Scientist: An arginine sits in a loop of this target, a DUF3601 domain-containing protein from Sphingomonadales, and a nanobody is positioned against it.

The target sequence is MIGPHPSGHWTGAGCKPALQHLAANHRYMVVSEFVDFDGYVHREGEAWTFLGASFLPYDDGQSLFVSLDGKSEWQIRLQWRPDAQGHILDYLERYVQLEEVC

The starting nanobody is QVQLVESGGGLVQAGDSLRLSCAASGLTISDSTMGWFRQAPGREREFVASILESGTTYYGTDSVKGRFAISRDNAKNTMYLQMNSLKPEDTAVYYCAALRGKSPGPQYDYWGQGTQVTVSS

Predicted structure:
């Protein structure tokens, strides 16, 4: 997980407002622990606002842009490969769910 | 003062094994998330493995998980990385790191100076 940066640092340059069940400006909670590409462990109960996503095909790099406080941006990096974080992205709804459902 | 000191690196041939050690002082490893990272020249630092305070372990890729094993000895306050079936692509400087306290983000608070692992074909 990389940051913090000012609002718009990544999202101001353009990003997708949805990824799978994630929609921009909705709050989500981690419901099953996972590790990201940077080695950060996202523990059950971690919550944030989803801001958008981008995909870098060279590295199969799927980024999630999130806000913890509504004032800054963080980047969660997941490598969409079977030997990395592909299982997290393939089953993302098992790891992250809409906060109001939790 | 927190110090992390790696040891056990060296020059080996493909298929060999090495065991890295990370001796910690100034923190208790059983209360911390501990991690191994590596950096090859011209590449960004890569997550290898972590062990949480609970003893839960994570690995960066399935290839690493199948060949490497993270462990700790709480009595010696030392973390280990057992590296088996080494490949030339594992050549890197290996760092241990610790995450403790209120860090505003995913950054590990403390880092060792690294130990070189070189795997010749």
């Amino acid at each position: 997980m990389i940051g913090p940066h000012p609002s718009g640092h990544w999202t101001g340059a353009g990003c997708k407002p949805a990824l799978q069940h994630l929609a921009a400006n909705h709050r989500y909670m981690v419901v099953s622990e996972f590790v990201d590409f940077d080695g950060y462990v996202h523990r059950e109960g971690e919550a944030w606002t989803f801001l958008g996503a981008s995909f870098l095909p060279y590295d199969d790099g799927q980024s999630l842009f999130v806000s913890l406080d509504g004032k800054s941006e963080w980047q969660i990096r997941l490598q969409w490969r079977p030997d990395a974080q592909g299982h997290i992205l393939d089953y993302l709804e098992r790891y992250v769910q809409l906060e109001e459902v939790c | 003062q927190v110090q992390l000191v790696e040891s056990g690196g060296g020059l080996v041939q493909a298929g060999d094994s090495l065991r890295l050690s990370c001796a910690a002082s100034g923190l208790t490893i059983s209360d911390s998330t501990m991690g191994w990272f590596r950096q090859a020249p011209g590449r960004e630092r890569e997550f290898v493995a972590s062990i949480l305070e609970s003893g839960t372990t994570y690995y960066g890729t399935d290839s690493v998980k199948g060949r490497f094993a993270i462990s700790r000895d709480n009595a010696k306050n030392t973390m280990y990385l057992q590296m088996n079936s080494l490949k030339p692509e594992d050549t890197a400087v290996y760092y241990c790191a610790a995450l403790r306290g209120k860090s505003p983000g995913p950054q590990y608070d403390y880092w060792g100076q690294g130990t070189q692992v070189t795997v010749s074909s």

How should I read the comparisons?

Colleague: All structures and binding outcomes here are computed, and none is measured. Each variant is compared with the template, the best design so far. Numbering runs sequentially along each chain, without an antibody scheme.

The arginine is the target's Arg43, which starts out hydrogen-bonded to the binder's Thr33 and salt-bridged to its Glu53. The target also offers Val35, Gly39, Tyr40, Val41 and Trp74 on strands.

Scientist: What does p.Tyr58Asn do in the binder's CDR2?

Colleague: Computed binding goes down. The tyrosine hydrogen-bonds to the target's Glu33 and packs against Glu33, Val35 and Val41. With asparagine, no reliable pose emerges, perhaps because a short amide cannot cover those valines.

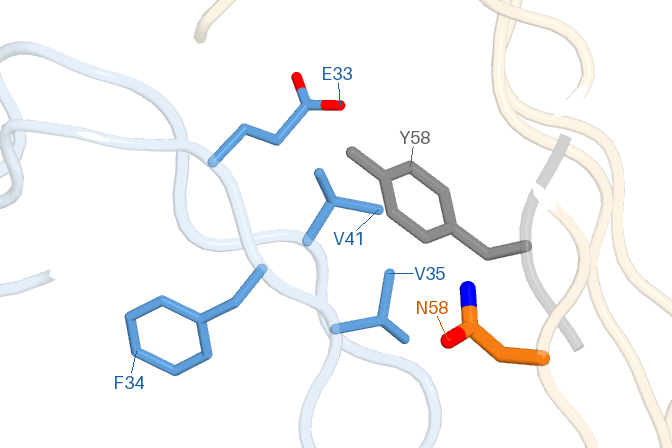
The site of p.Tyr58Asn, with the old side chain gray, the new one orange, and target residues Glu33, Phe34, Val35 and Val41 blue. Each close-up shows one of several predicted models, with close polar atoms joined by dashes; the text counts only contacts that most of the models share.

Scientist: And p.Tyr58Asp?

Colleague: Predicted binding is reduced, again without a trustworthy pose. Aspartate also lacks the ring, and it would bring negative charge toward the target's Glu33.

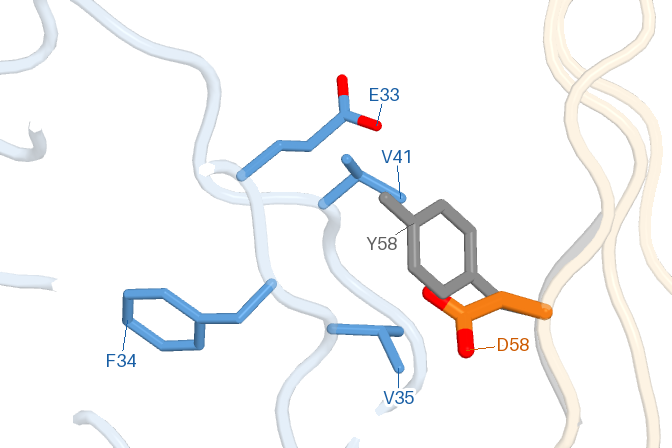
The p.Tyr58Asp variant overlaid on the earlier pose, with target Glu33, Phe34, Val35 and Val41.

Scientist: What about p.Ser50Asn, also in CDR2?

Colleague: Computed binding goes up sharply, and this variant becomes the template. Serine has no consistent contact, whereas asparagine hydrogen-bonds to the backbone of the target's Gly39. The longer polar side chain appears to bridge a gap that serine cannot.

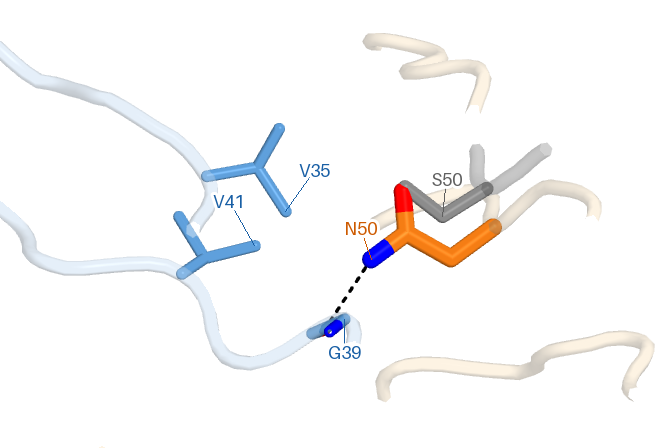
A close-up of p.Ser50Asn with target Val35, Gly39 and Val41.

Scientist: How does p.Pro104Arg fare in CDR3?

Colleague: It is computed to be unfavorable. Proline only grazes the target's Tyr40 and Leu68, and arginine finds no lasting partner. The binder's Tyr58 also stops packing against target Glu33, so the cost may be indirect.

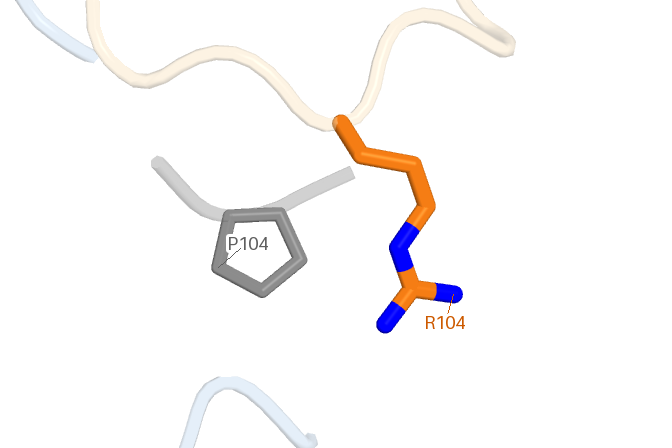
The site of p.Pro104Arg, with the old binder overlaid on the new pose and no target residue near enough to draw.

Scientist: What happens with p.Leu52Asp in CDR2?

Colleague: Predicted binding is greatly reduced. Leucine rests against the target's Val41 and Arg43, while the aspartate variant has no dependable pose. An acid might seem suited to a nearby arginine, but this spot probably needs nonpolar packing.

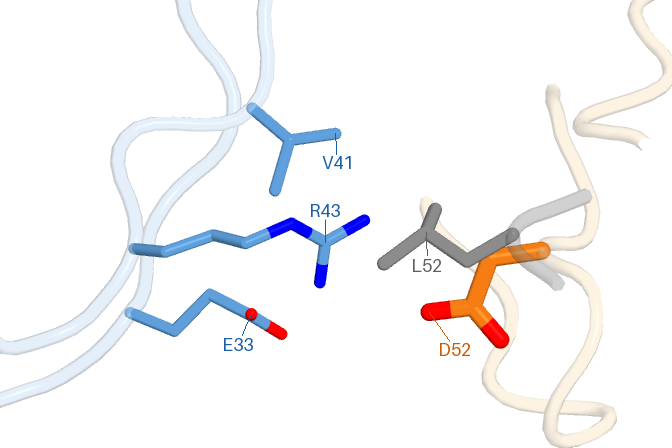
A close-up of p.Leu52Asp with target Glu33, Val41 and Arg43.

Scientist: Suppose p.Asn50Trp, p.Pro104His and p.Tyr108Asn come together?

Colleague: Computed binding goes down steeply. Trp50 keeps a hydrogen bond to the target's Gly39 backbone and packs on Val35 and Val41. His104 lies against target Tyr40 and Val41 and bonds to the latter's backbone. However, Asn108 loses the tyrosine's bond to Gly39.

The pose shifts too, breaking a salt bridge from framework Glu44 to target Arg77 and bringing binder Asp62 near the like-charged target Asp83. The new contacts do not appear to compensate, though no single mutation can be blamed.

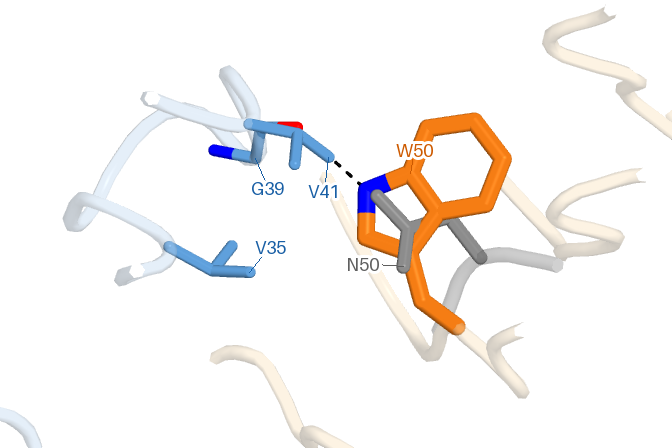
The p.Asn50Trp mutation with target Val35, Gly39 and Val41.

Scientist: And p.Asn50Ile alone?

Colleague: That is computed to be strongly unfavorable. Isoleucine packs on the target's Val35, but its side chain cannot hydrogen-bond to Gly39. The polar link seems worth more here than a hydrophobic contact.

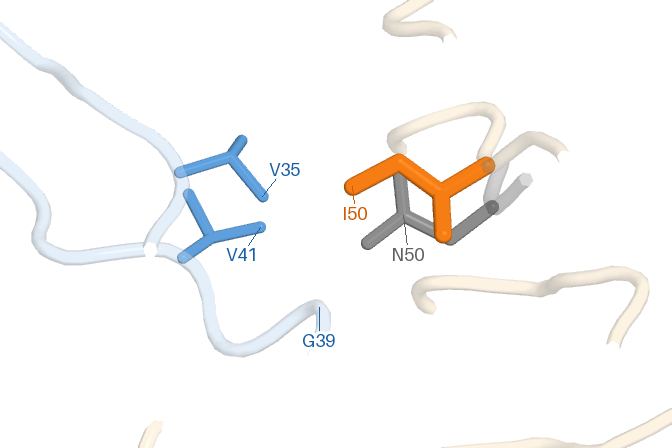
A close-up of p.Asn50Ile with target Val35, Gly39 and Val41.

Scientist: What comes of combining p.Thr33Gln in CDR1 with p.Tyr58Val and p.Pro104Met?

Colleague: Predicted binding is much reduced, and the pose is too uncertain to assign contacts. The variant replaces both the threonine bonded to target Arg43 and the tyrosine covering target Val35 and Val41. That agrees with the other Tyr58 replacements, but the three effects cannot be separated.

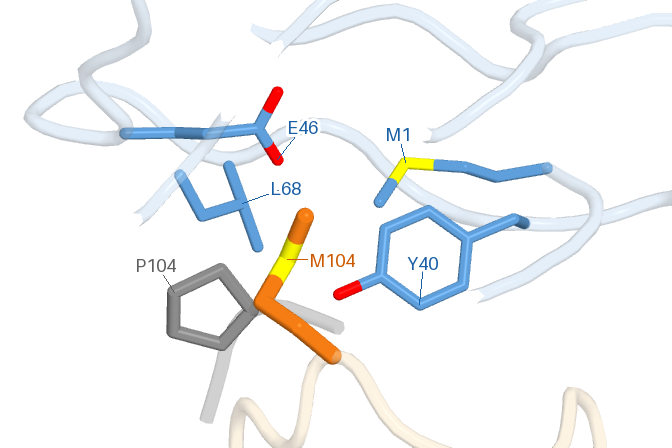
The p.Pro104Met mutation with target Met1, Tyr40, Glu46 and Leu68.

Scientist: How about p.Gly105Ser in CDR3?

Colleague: Predicted binding is improved, and the serine joins the template. Glycine brushes the target's Tyr40 and Trp74, and serine brushes only Trp74. The gains lie next door: binder Pro106 packs on Tyr40, while binder Gln107 packs on Trp74 and hydrogen-bonds to the target's Gly3 backbone. Serine is less flexible than glycine and may steady the loop.

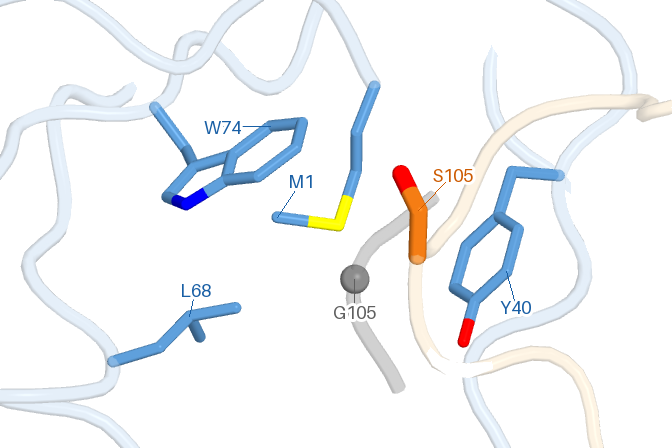
A close-up of p.Gly105Ser with target Met1, Tyr40, Leu68 and Trp74.

Scientist: What does p.Gly101Ala do in the same loop?

Colleague: Computed binding goes down. Glycine has no regular partner, whereas alanine's backbone bonds to target Arg43, and binder Leu99 settles against Val41 and Arg43. But the pose moves: binder Thr33 loses its bond to Arg43, the Glu44 salt bridge breaks, and Asp62 approaches target Asp83. In this template, the trade apparently costs more than it returns.

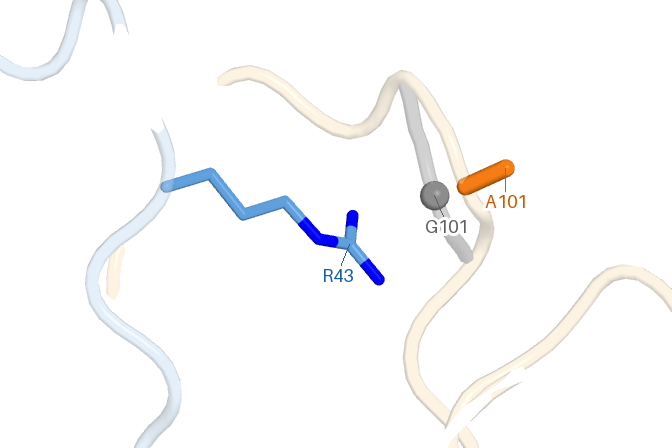
The p.Gly101Ala mutation with target Arg43, the old binder overlaid on the new pose.

Scientist: And p.Glu53Ser in CDR2?

Colleague: Computed binding goes down a long way. Serine is short and neutral, and the salt bridge to the target's Arg43 disappears. Other contacts go too, including binder Tyr58 against target Val41, suggesting that the charge pair helps seat the nanobody.

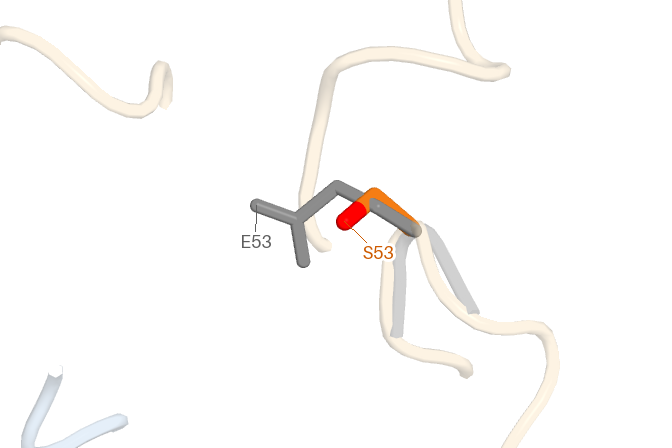
The site of p.Glu53Ser, with the old binder overlaid on the new pose and no target residue within drawing range.

Scientist: What if p.Asn50Ser, p.Glu53Tyr and p.Pro106Gln are combined?

Colleague: The set is computed to be highly unfavorable, and no convincing pose is found. It removes the asparagine that bonds to target Gly39, the glutamate that pairs with Arg43, and the proline that packs on Met1, Tyr40 and Trp74. Any of these could contribute.

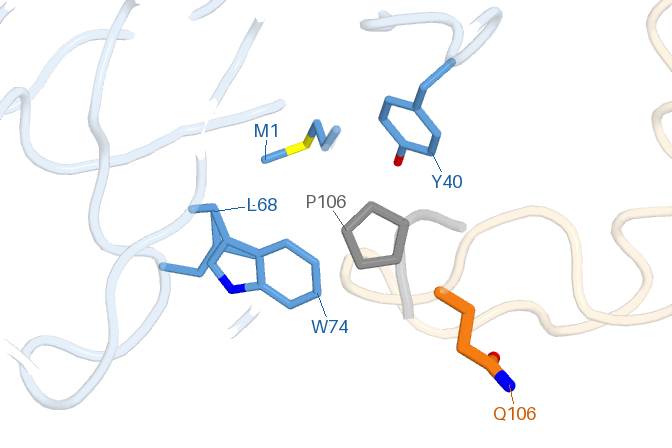
The p.Pro106Gln mutation with target Met1, Tyr40, Leu68 and Trp74, the variant overlaid on the earlier pose.

Scientist: What is the result of p.Leu52Ile?

Colleague: Predicted binding is greatly reduced. Isoleucine keeps leucine's contact with the target's Val41 but loses the one with Arg43. Branching closer to the backbone may fit poorly, although the contacts hardly explain so large a drop.

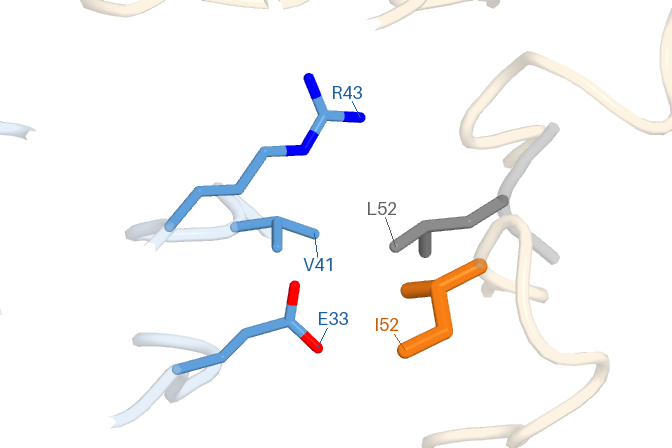
A close-up of p.Leu52Ile with target Glu33, Val41 and Arg43.

Scientist: And p.Glu53Gln?

Colleague: Computed binding goes down heavily. Glutamine has nearly glutamate's shape but no charge, and it holds no contact with target Arg43. The binder shifts, gaining packing on target Val35 and Val41 but losing Thr33's hydrogen bond and Glu44's salt bridge. Together with the serine result, this points to the negative charge as the important feature.

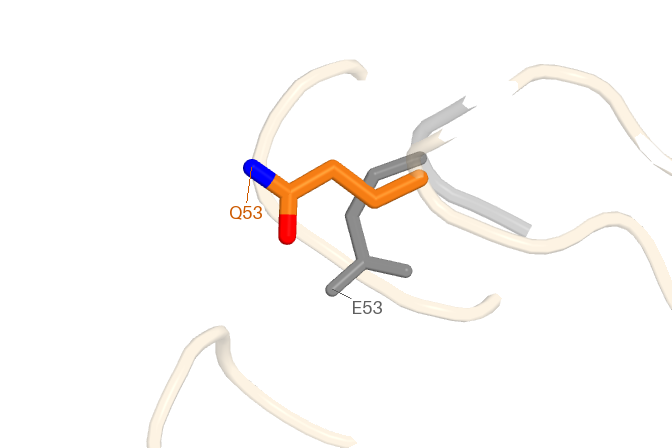
The site of p.Glu53Gln, with the old binder overlaid on the new pose and no target residue close enough to show.

Scientist: How do p.Thr33Val, p.Gly101Ala and p.Pro104Thr fare together?

Colleague: Computed binding goes up, and all three enter the template. Val33 trades threonine's bond to target Arg43 for packing on Val41. Ala101 bonds to Arg43 through its backbone, and position 104 has no steady contact before or after. In the shifted pose, binder Leu52 meets target Val35 and Leu99 meets Arg43. Binder Glu44 loses its salt bridge, and Glu53 comes near target Glu33.

The alanine alone was computed to be unfavorable, so context matters. Valine may suit a pose in which threonine would lose its hydrogen bond, but this variant does not isolate that effect.

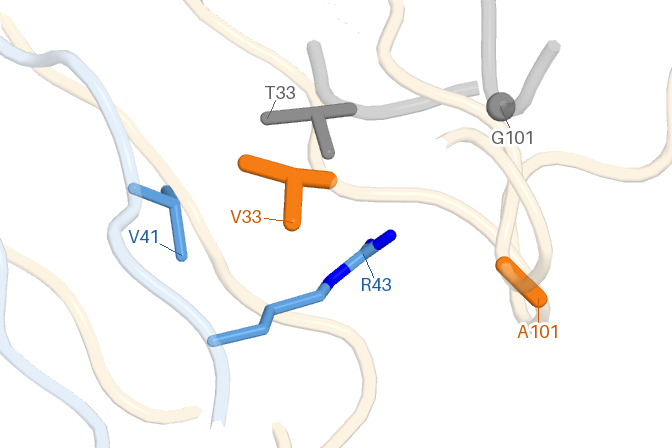
The p.Thr33Val and p.Gly101Ala mutations with target Val41 and Arg43.

Scientist: What about p.Val33Asn and p.Glu53Gln, with p.Ser103Arg in CDR3?

Colleague: Predicted binding is severely reduced. Asn33 still packs on target Val41, and Arg103 keeps serine's backbone bond to Arg43. Gln53 loses the salt bridge, however, and binder Pro106 loses its backbone bond to target Met1 and its packing on Leu68 and Trp74. The missing charge is a plausible cause, given the earlier glutamine variant, but the other mutations may contribute.

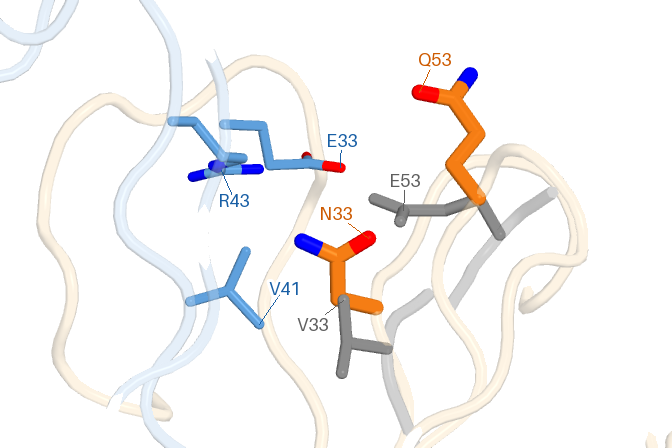
The p.Val33Asn and p.Glu53Gln mutations with target Glu33, Val41 and Arg43.

Scientist: What does p.Tyr108Ser do in CDR3?

Colleague: It is computed to be very unfavorable. Tyrosine hydrogen-bonds to the target's Gly39 backbone and packs on Tyr40. Serine also has a hydroxyl but does neither, presumably for lack of reach. The pose shifts and restores the Glu44 salt bridge, which does not make up the loss.

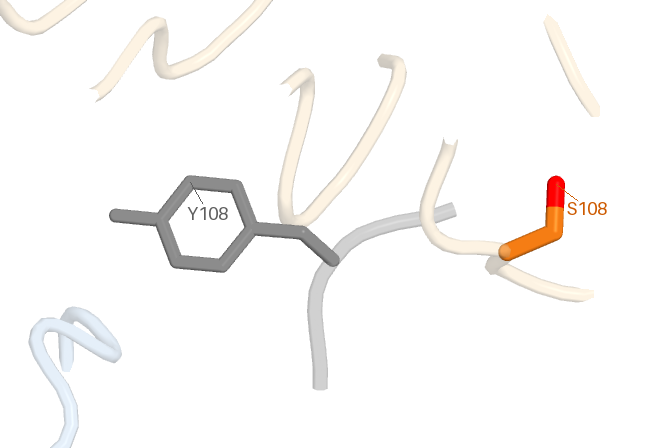
The site of p.Tyr108Ser, with the old binder overlaid on the new pose and no target residue near enough to appear.

Scientist: And p.Leu52Ser?

Colleague: Computed binding goes down markedly. Leucine packs on the target's Val35 in this template, and serine makes no stable contact. As the binder shifts, its Val33 leaves target Val41 and its Leu99 leaves Arg43. Taken with aspartate and isoleucine, this suggests that both leucine's nonpolar bulk and its shape matter.

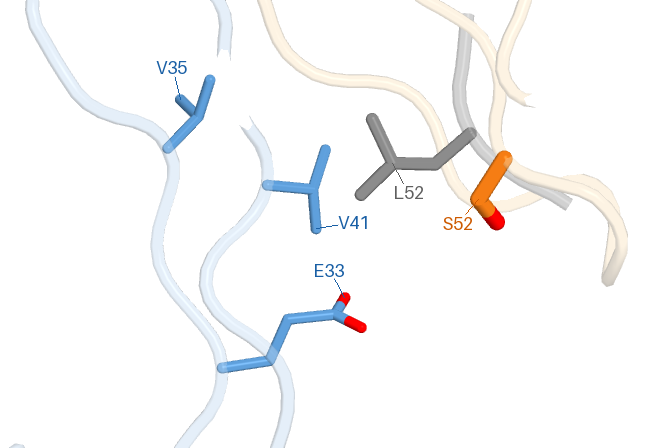
A close-up of p.Leu52Ser with target Glu33, Val35 and Val41.

Scientist: What happens with p.Arg100Leu, p.Ala101Lys and p.Pro106Leu in CDR3?

Colleague: Predicted binding is reduced. Positions 100 and 101 keep their backbone bonds to target Arg43. Leu106 retains proline's packing on target Met1, Leu68 and Trp74 and adds Tyr40 and Glu46, but it loses the backbone bond to Met1. Binder Ser103 and Gln107 also lose their bonds to Arg43 and Met1, respectively. The three changes may together distort the loop.

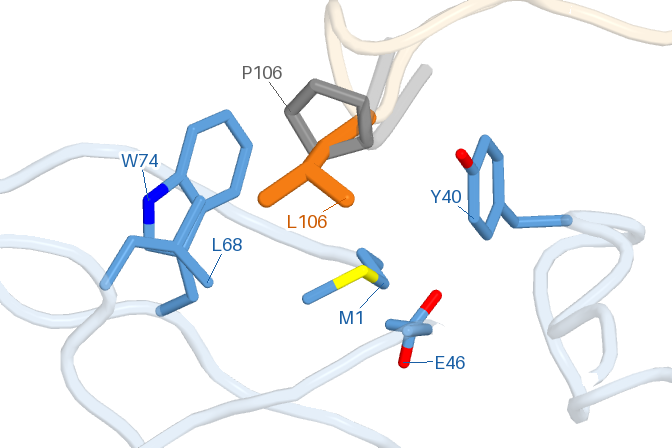
The p.Pro106Leu mutation with target Met1, Tyr40, Glu46, Leu68 and Trp74.

Scientist: Which design comes out best overall?

Colleague: The one carrying p.Thr33Val, p.Ser50Asn, p.Gly101Ala, p.Pro104Thr and p.Gly105Ser. Its predicted binding is greatly improved over the start, and its interface is modelled with confidence.

Its sequence is QVQLVESGGGLVQAGDSLRLSCAASGLTISDSVMGWFRQAPGREREFVANILESGTTYYGTDSVKGRFAISRDNAKNTMYLQMNSLKPEDTAVYYCAALRAKSTSPQYDYWGQGTQVTVSS

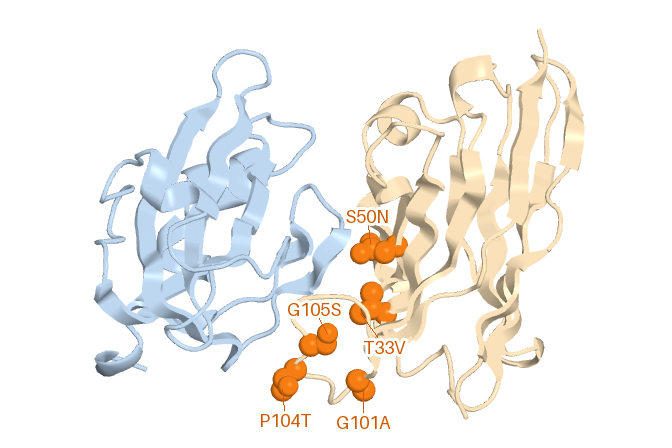
The whole final complex, with the target pale blue, the binder pale orange, and side chains that differ from the start as orange spheres.

Scientist: So what does this target want from a binder?

Colleague: The predictions favor surrounding the target's Arg43 with a negative charge from binder Glu53, packing from Leu99, and backbone hydrogen bonds from positions 100, 101 and 103. The target's Gly39 backbone calls for hydrogen-bond donors with enough reach, here Asn50 and Tyr108.

Target Val35 is best covered by binder Leu52 and the ring of Tyr58, while Val33 meets target Val41. Binder Pro106 and Gln107 hold the target's N-terminus and Trp74, probably helped by Ser105.

The predictions argue against neutralizing Glu53, shrinking Tyr58 or Tyr108, replacing Leu52 even with its isomer, or trading Asn50's hydrogen bond for nonpolar packing. They also give little reason to add bulk for extra contacts when it disturbs the existing hydrogen bonds.